Designing a Minibinder for an Oyster Death Domain Protein

This site asks a binder to cover exposed leucine and phenylalanine side chains while also accommodating the lysines, glutamines and small hydroxyl-bearing residues among them. Hydrophobic groups gain from being shielded from water, whereas polar groups pay for burial unless they find new partners. The target is a death domain-containing protein from oysters (Ostreidae), and the sequence used may be just one domain of it.

Target sequence: MAGVQTTERPPTDKELLLVSKHIGADFQLLGVGLGLTNAQIEQIRMNHSFSVQTQIFQMLIAWRNKEGRQATVKKFLEAVNDSSIDVDGEELERIFQL

Starting minibinder, 85 residues: DMDAEEFFEALLRIMDEMVKRARRERGRPLDEEEFREIARYFSELFQIFYDILEEDEIDEEALEEFKRRAREIIDRFFEVLRRMQ

Computed backbone of the complex, before any changes:
């Protein structure tokens, strides 16, 4: 009941902003894992060249917009795990209140 | 009250204005050293942004605190930029 609701929902803007703090330069691996193309990711890098944090947030927004209600916290965490990016999983769980 | 997306947009506007002003003061595109310097101050702006974002709500007082701390960072950047000539 409660567990399904906490991960079977899209992440909020605030949650995506907070997780962006903890994702590093290897974020392209996550973006591909979330189903974005390399071309989409490169466009985001070009549009936000001054800020890796902005690139990461905009990438996550693009994913959520693309998948709508199917862009769930559960799917995000699965993609993080599958992409093997360097990230502190305990911090992500804290942000999503798991 | 301001939601997280509106707050992030405010941060982006500040960062954009810093770049535009820096270019005007230099009279030319920024060089690599200047890019590294402004990136360092962008990191400081992001730190205060995240400090405030982690609060439960972004009310008028939180936004005023952000603007005050951001102003201090911006002023320090431009003092440094002028010395890099």
């Amino acid at each position: 009941m409660a567990g399904v609701q906490t991960t079977e929902r899209p992440p909020t803007d605030k949650e995506l902003l907070l997780v962006s703090k903890h994702i590093g330069a290897d974020f392209q691996l996550l973006g591909v894992g979330l189903g974005l193309t390399n071309a989409q990711i490169e466009q985001i890098r070009m549009n936000h060249s001054f800020s890796v944090q902005t690139q990461i947030f905009q990438m996550l927004i693009a994913w959520r917009n693309k998948e709508g209600r199917q862009a769930t916290v559960k799917k995000f965490l699965e993609a993080v795990n599958d992409s093997s990016i360097d990230v502190d999983g305990e911090e992500l769980e804290r942000i999503f209140q798991l | 009250d301001m939601d997280a997306e509106e707050f992030f947009e405010a941060l982006l506007r500040i960062m954009d204005e810093m770049v535009k002003r820096a270019r005007r003061e230099r009279g030319r595109p920024l060089d690599e050293e200047e890019f590294r310097e402004i990136a360092r101050y962008f990191s400081e702006l992001f730190q205060i942004f995240y400090d405030i974002l982690e609060e439960d709500e972004i009310d008028e007082e939180a936004l005023e605190e952000f603007k005050r701390r951001a102003r201090e960072i911006i002023d320090r950047f431009f003092e440094v930029l002028r010395r890099m000539q």

All structures and binding effects described here are inferred by computation, and none is observed in an experiment.

The starting binder meets the target with two helices. From helix 1, A4 touches target K14, F8 lies against target L17, T54 and F57, and L12 also meets target T54. Binder V19 joins F35, I38 and F42 of helix 2 around F50, a target loop residue. Farther along helix 2, F46 rests on target S51 and Q53, and the stretch from F49 to E55 faces the target helix bearing K14, L17, L18 and K21. Every change is made in the binder, and each step is built on the running best and compared with it.

Step 1. With V19→L/D56→Y, predicted affinity falls, and the starting design remains the running best. Binder V19 in helix 1 sits against target F50, while binder D56, in a loop, only grazes target K14. The variant cannot be placed reliably on the target, so its contacts are unknown. Leucine may fit less well than the compact valine, or the large new ring in the loop may be at fault, but the two effects cannot be separated.

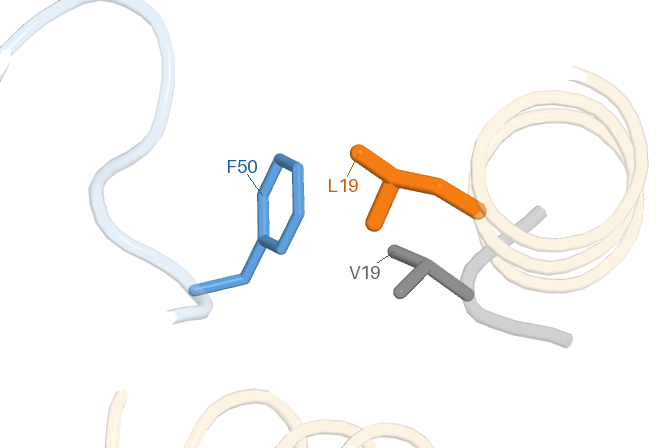
Binder change V19→L is shown beside target F50, with the old side chain in gray, the new one in orange and the target in blue. The close-ups each come from a single predicted structure, whose polar contacts are dashed; the description keeps to bonds found in a majority of the models.

Step 2. F8→Y makes predicted affinity rise sharply, and this variant becomes the running best. The helix 1 phenylalanine lies against target L17, T54 and F57. Tyrosine keeps the L17 and F57 contacts and adds a hydrogen bond to target Q58, so the likely benefit is a polar partner gained without giving up the ring. Helix 2 also adjusts: binder F46 trades target S51 for T54, and binder Y50 leaves target L18 and the L17 backbone to hydrogen-bond with target Q53. These shifts may contribute too.

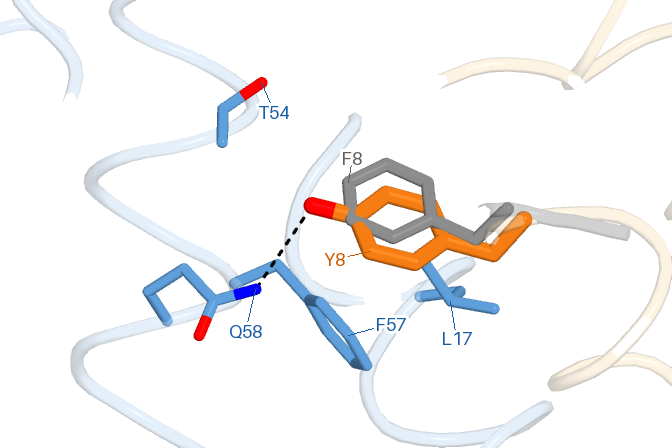
Binder change F8→Y is shown among target L17, T54, F57 and Q58.

Step 3. After F35→L, predicted affinity falls, so the running best keeps its phenylalanine. That helix 2 ring reaches both S49 and F50 of the target. Leucine reaches only F50, and the nearby binder I38 loses its own contact with that residue. The smaller side chain seems to leave the target loop less completely covered.

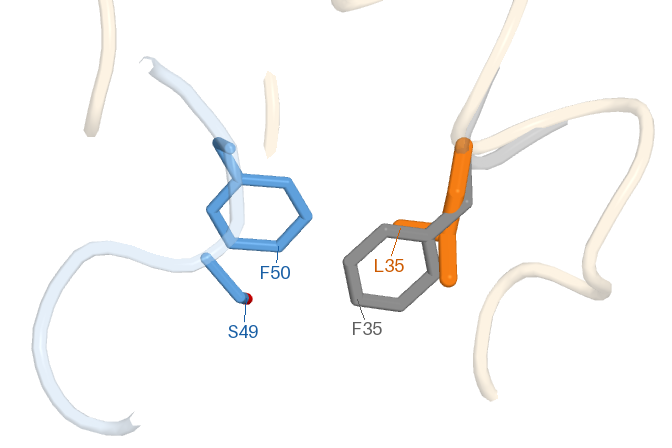
Binder change F35→L appears next to target S49 and F50.

Step 4. E55→V brings a steep fall in predicted affinity and is dropped. Binder E55, at the end of helix 2, hydrogen-bonds to target K14 through its backbone, and the variant has no dependable bound model. Valine has the same backbone atoms, so the contact alone does not explain the loss. The side chain may influence how the helix end is shaped or solvated.

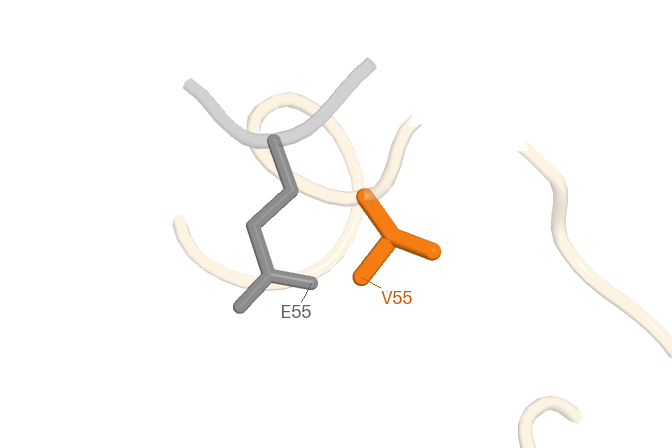
Binder change E55→V is shown with no target residue near enough to draw.

Step 5. With Y50→K, predicted affinity falls far below that of the running best. Binder Y50 in helix 2 leans on target K21 and Q53 and hydrogen-bonds to the latter. Where the variant sits is uncertain. Lysine removes the broad ring and would bring a positive charge near target K21, either of which could be costly. Tyrosine stays.

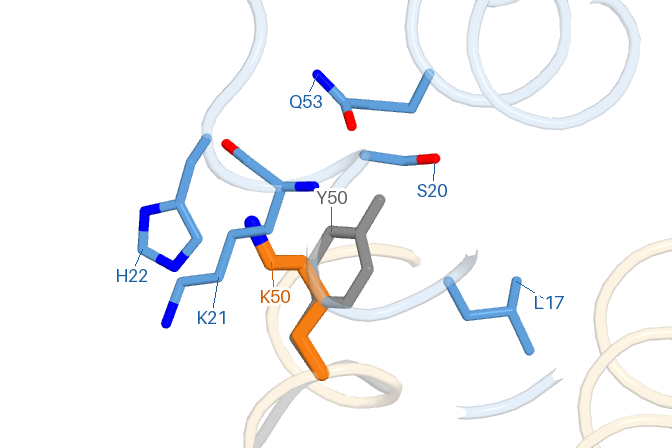
Binder change Y50→K is laid onto the earlier design's pose, near target L17, S20, K21, H22 and Q53.

Step 6. A4→P causes a large fall in predicted affinity and is not kept. Both alanine and proline touch target K14 from the start of helix 1, and the contact that disappears lies elsewhere, between binder F46 and target T54. Proline restricts the backbone and could alter how this particular design settles on the target, but the local contacts do not account for so large an effect.

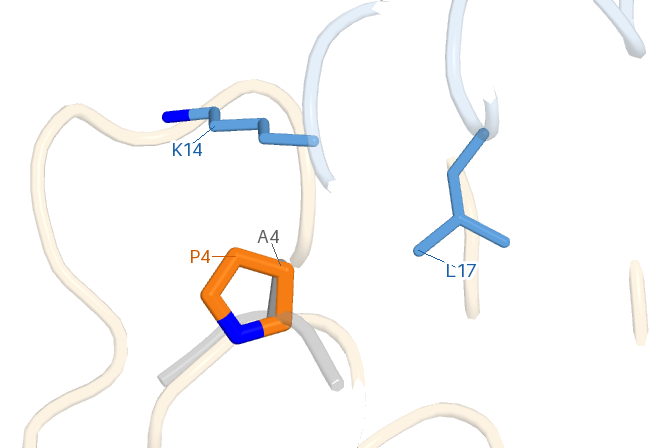
Binder change A4→P is drawn with target K14 and L17.

Step 7. For A39→I/F49→Y, predicted affinity falls heavily, and neither change is carried forward. Both lie in helix 2, where A39 just brushes target F50 and F49 covers target L17. No trustworthy arrangement emerges for the variant. Isoleucine might crowd the target loop, or the tyrosine hydroxyl might lack a partner beside the leucine, but neither change is tested alone.

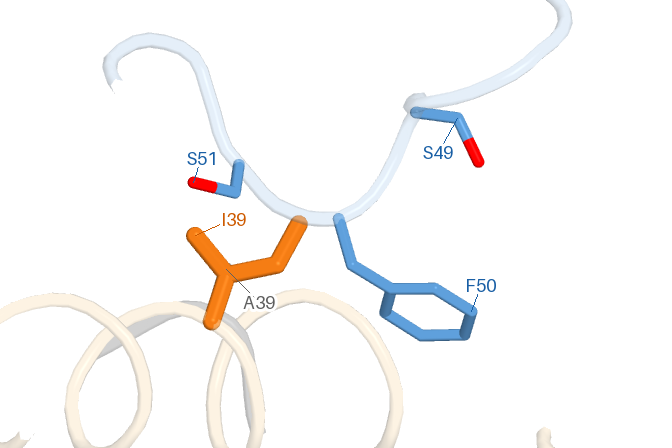
Binder change A39→I is overlaid on the earlier design's pose, with target S49, F50 and S51.

Step 8. Under E54→T, predicted affinity falls sharply, leaving the running best as it is. Binder E54 does two jobs near the end of helix 2, resting against target L18 and forming a salt bridge with target K21. The variant's placement is unresolved. Threonine is shorter and uncharged, so it cannot form the salt bridge and probably reaches the leucine less well.

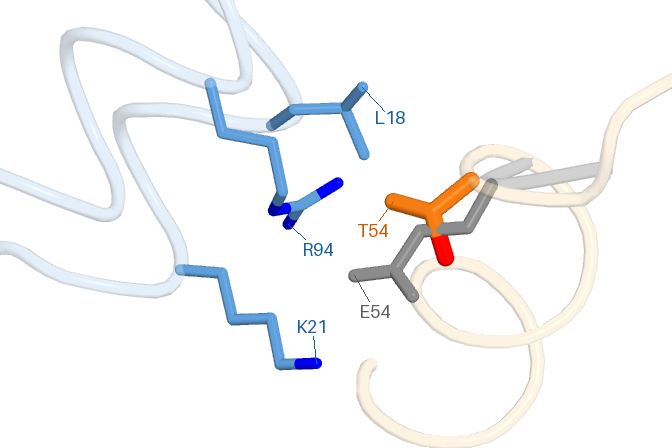
Binder change E54→T is set on the earlier design's pose, alongside target L18, K21 and R94.

Step 9. E55→Y gives a large fall in predicted affinity and is set aside. With no reliable model of the complex, the fate of the backbone hydrogen bond to target K14 is unknown. A small branched residue and a large aromatic one have now both fared badly here. This suggests that glutamate's charge or affinity for water matters, perhaps because the facing target helix carries lysines.

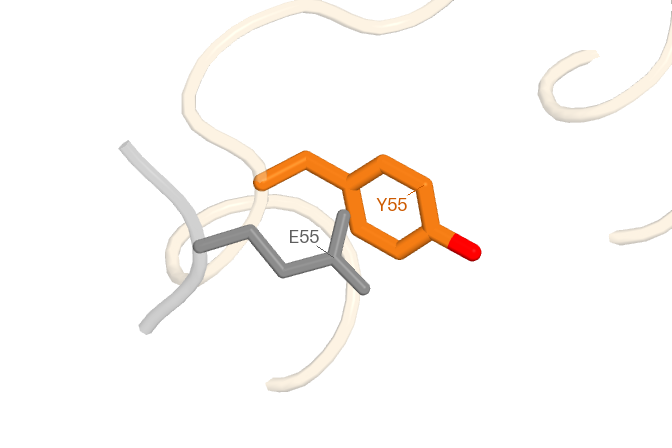
Binder change E55→Y appears without target residues, since none lies close enough.

Step 10. On making F49→A, predicted affinity falls a long way, so the ring is retained. Binder F49 covers target L17, whereas alanine makes no lasting contact with the target. Binder L53 also stops resting on target K14, and binder Y50 moves its hydrogen bond from target Q53 to S20. A methyl group is probably too small to fill this hydrophobic part of the interface.

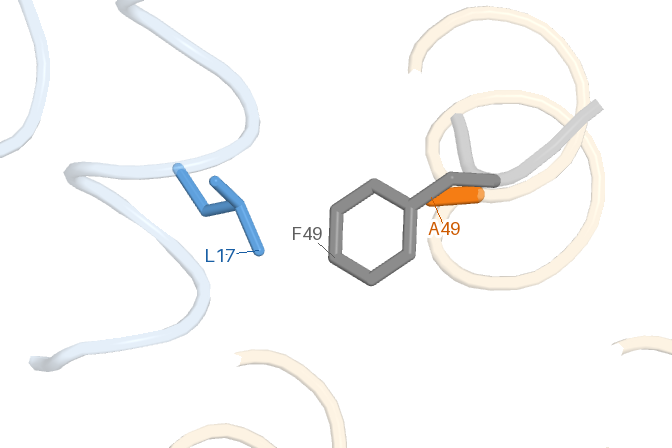
Binder change F49→A is shown opposite target L17.

Step 11. V19→I leads to a steep fall in predicted affinity, and valine stays. Both side chains touch target F50, and the only contact lost is between binder F46 and target T54, so the contacts offer little explanation. One possibility is that there is no room for an extra carbon without shifting the binder. That would agree with step 1, although the leucine there comes with a second change.

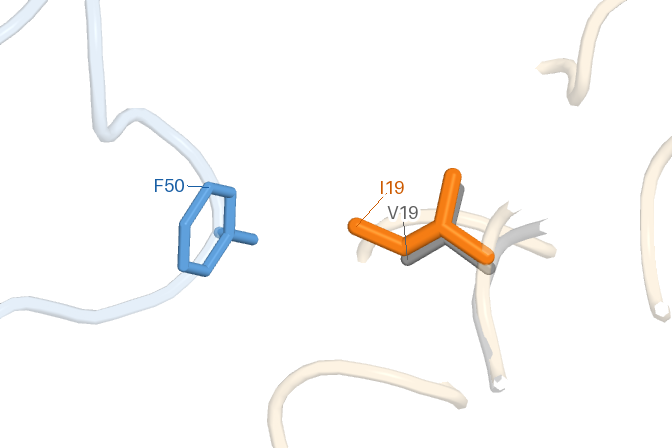
Binder change V19→I is drawn beside target F50.

Step 12. With F42→K, predicted affinity falls greatly, and the change is discarded. Binder F42 in helix 2 belongs to the hydrophobic group around target F50. The variant cannot be positioned with confidence, but lysine would replace a contact between two rings with a charge that is expensive to remove from water.

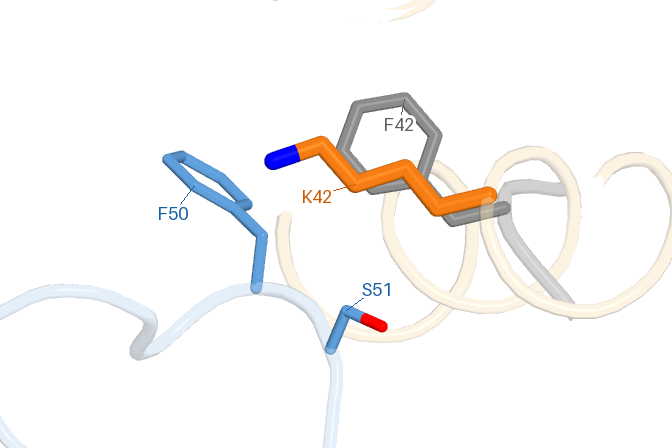
Binder change F42→K is superimposed on the earlier design's pose, with target F50 and S51.

Step 13. L12→Q/F35→I produces a large rise in predicted affinity, and both changes join Y8 in the new running best. Binder L12, by now only grazing target T54, becomes a glutamine that hydrogen-bonds to it. Binder I35 keeps the old contact with target F50 but not with S49, and binder Y50 loses its hydrogen bond to target Q53. Pairing an amide with threonine is an appealing explanation, especially as shrinking binder F35 is unfavorable in step 3. Isoleucine differs from leucine in shape, however, so the credit belongs to the pair.

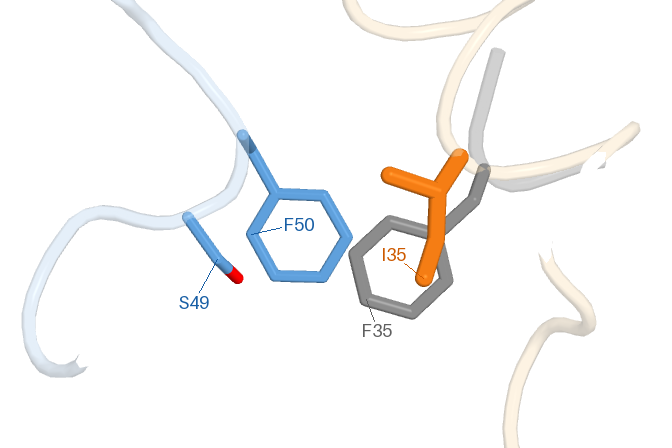
Binder change F35→I is shown with target S49 and F50.

Step 14. A4→P/D56→P leaves predicted affinity about level, and the running best stands. Binder P4 touches target K14 as alanine does, while P56 in the loop skims that lysine where aspartate has no steady contact. The same A4→P is very costly in step 6. Either the second proline compensates or the changes from step 13 make the design more tolerant, so a change's effect should be read in the context of its sequence.

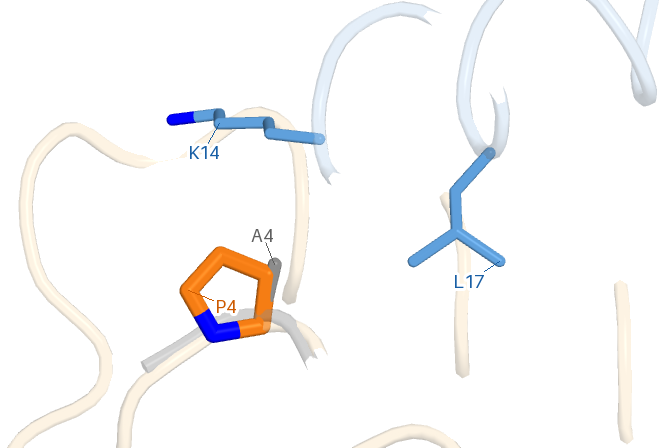
Binder change A4→P appears near target K14 and L17.

Step 15. After F46→W, predicted affinity is essentially unchanged, and the change is not adopted. Binder F46 in helix 2 lies on target Q53 and T54. Tryptophan keeps both, reaches target L17, and hydrogen-bonds to target S51 and T54. Binder Y50 also gains hydrogen bonds to target S20 and the K21 backbone. The added contacts bring no clear benefit, possibly because the new hydrogen bonds merely replace ones made with water.

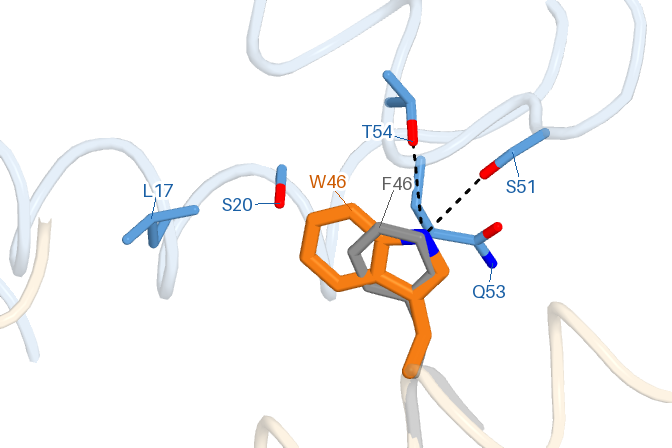
Binder change F46→W is drawn among target L17, S20, S51, Q53 and T54.

Step 16. With A39→M/F49→L, predicted affinity holds roughly steady, so neither change is kept. Methionine rests on target F50, which alanine hardly reaches, while leucine retains only a light touch on target L17. Binder S43 gains a hydrogen bond to target Q53, and binder L53 no longer lies against target K14. A gain at one end of the interface may offset a loss at the other, or both changes may be nearly neutral.

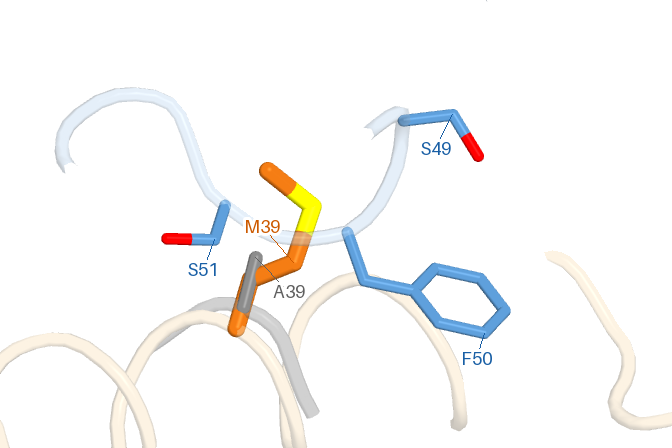
Binder change A39→M is shown by target S49, F50 and S51.

Step 17. A39→S makes little difference to predicted affinity, and alanine remains. Serine turns a glancing contact with target F50 into a hydrogen bond to its backbone. The hydroxyl evidently fits in the model, but its bond may only repay the cost of shedding water.

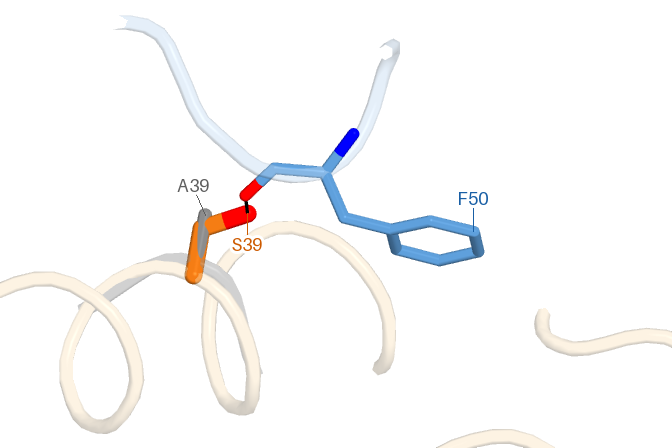
Binder change A39→S appears beside target F50.

Step 18. With F46→D, predicted affinity falls steeply, and the change is rejected. Where the ring covers target Q53 and T54, aspartate only skims target S51 and Q53. Binder Y50 gains contact with target L17 and a hydrogen bond to its backbone, but binder Y8 loses its bond to target Q58. Since tryptophan is tolerated, this position appears to need a broad, uncharged side chain even though its target neighbors are polar.

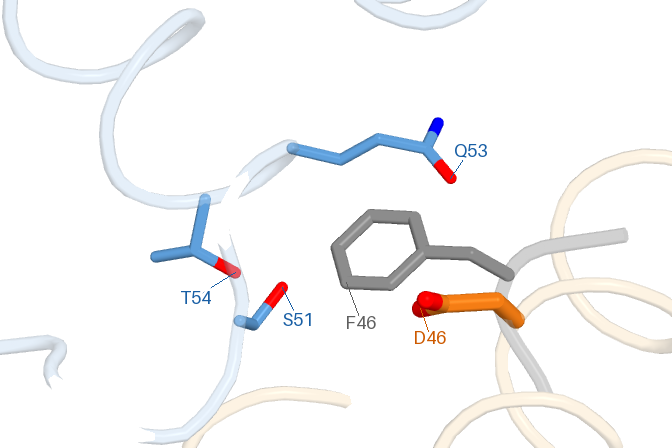
Binder change F46→D is drawn with target S51, Q53 and T54.

The best design overall is the one from step 13, carrying F8→Y/L12→Q/F35→I. Its predicted affinity is far above that of the starting design, and its interface is modelled with confidence.

Final sequence: DMDAEEFYEALQRIMDEMVKRARRERGRPLDEEEIREIARYFSELFQIFYDILEEDEIDEEALEEFKRRAREIIDRFFEVLRRMQ

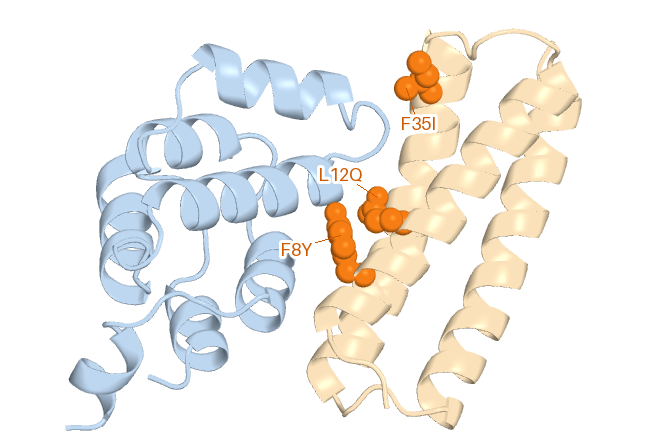
The whole final complex shows the target in pale blue and the binder in pale orange, with orange spheres for the side chains that differ from the start.

The predictions favor a binder that covers two hydrophobic areas and pairs with the polar residues beside them. Target F50 is enclosed by binder V19, I35, I38 and F42, while target L17 is covered by binder Y8, F49 and L53. Tyrosine at binder position 8 is the best-supported single gain, combining a ring with a hydrogen bond to target Q58. Glutamine at binder position 12, facing target T54, is favored together with isoleucine at 35. Along helix 2, the predictions favor a large aromatic at 46, tyrosine at 50, glutamate at 54 to pair with target K21, and glutamate at 55.

They disfavor putting lysine in place of the binder's rings at 42 and 50 or aspartate at 46, cutting F49 down to alanine, enlarging V19, using leucine at 35, and swapping either glutamate for the uncharged residues tried. Proline at binder position 4 is a risk that depends on the rest of the sequence. Extra hydrogen bonds from binder positions 39 and 46 are tolerated, but they bring no clear rise in predicted affinity.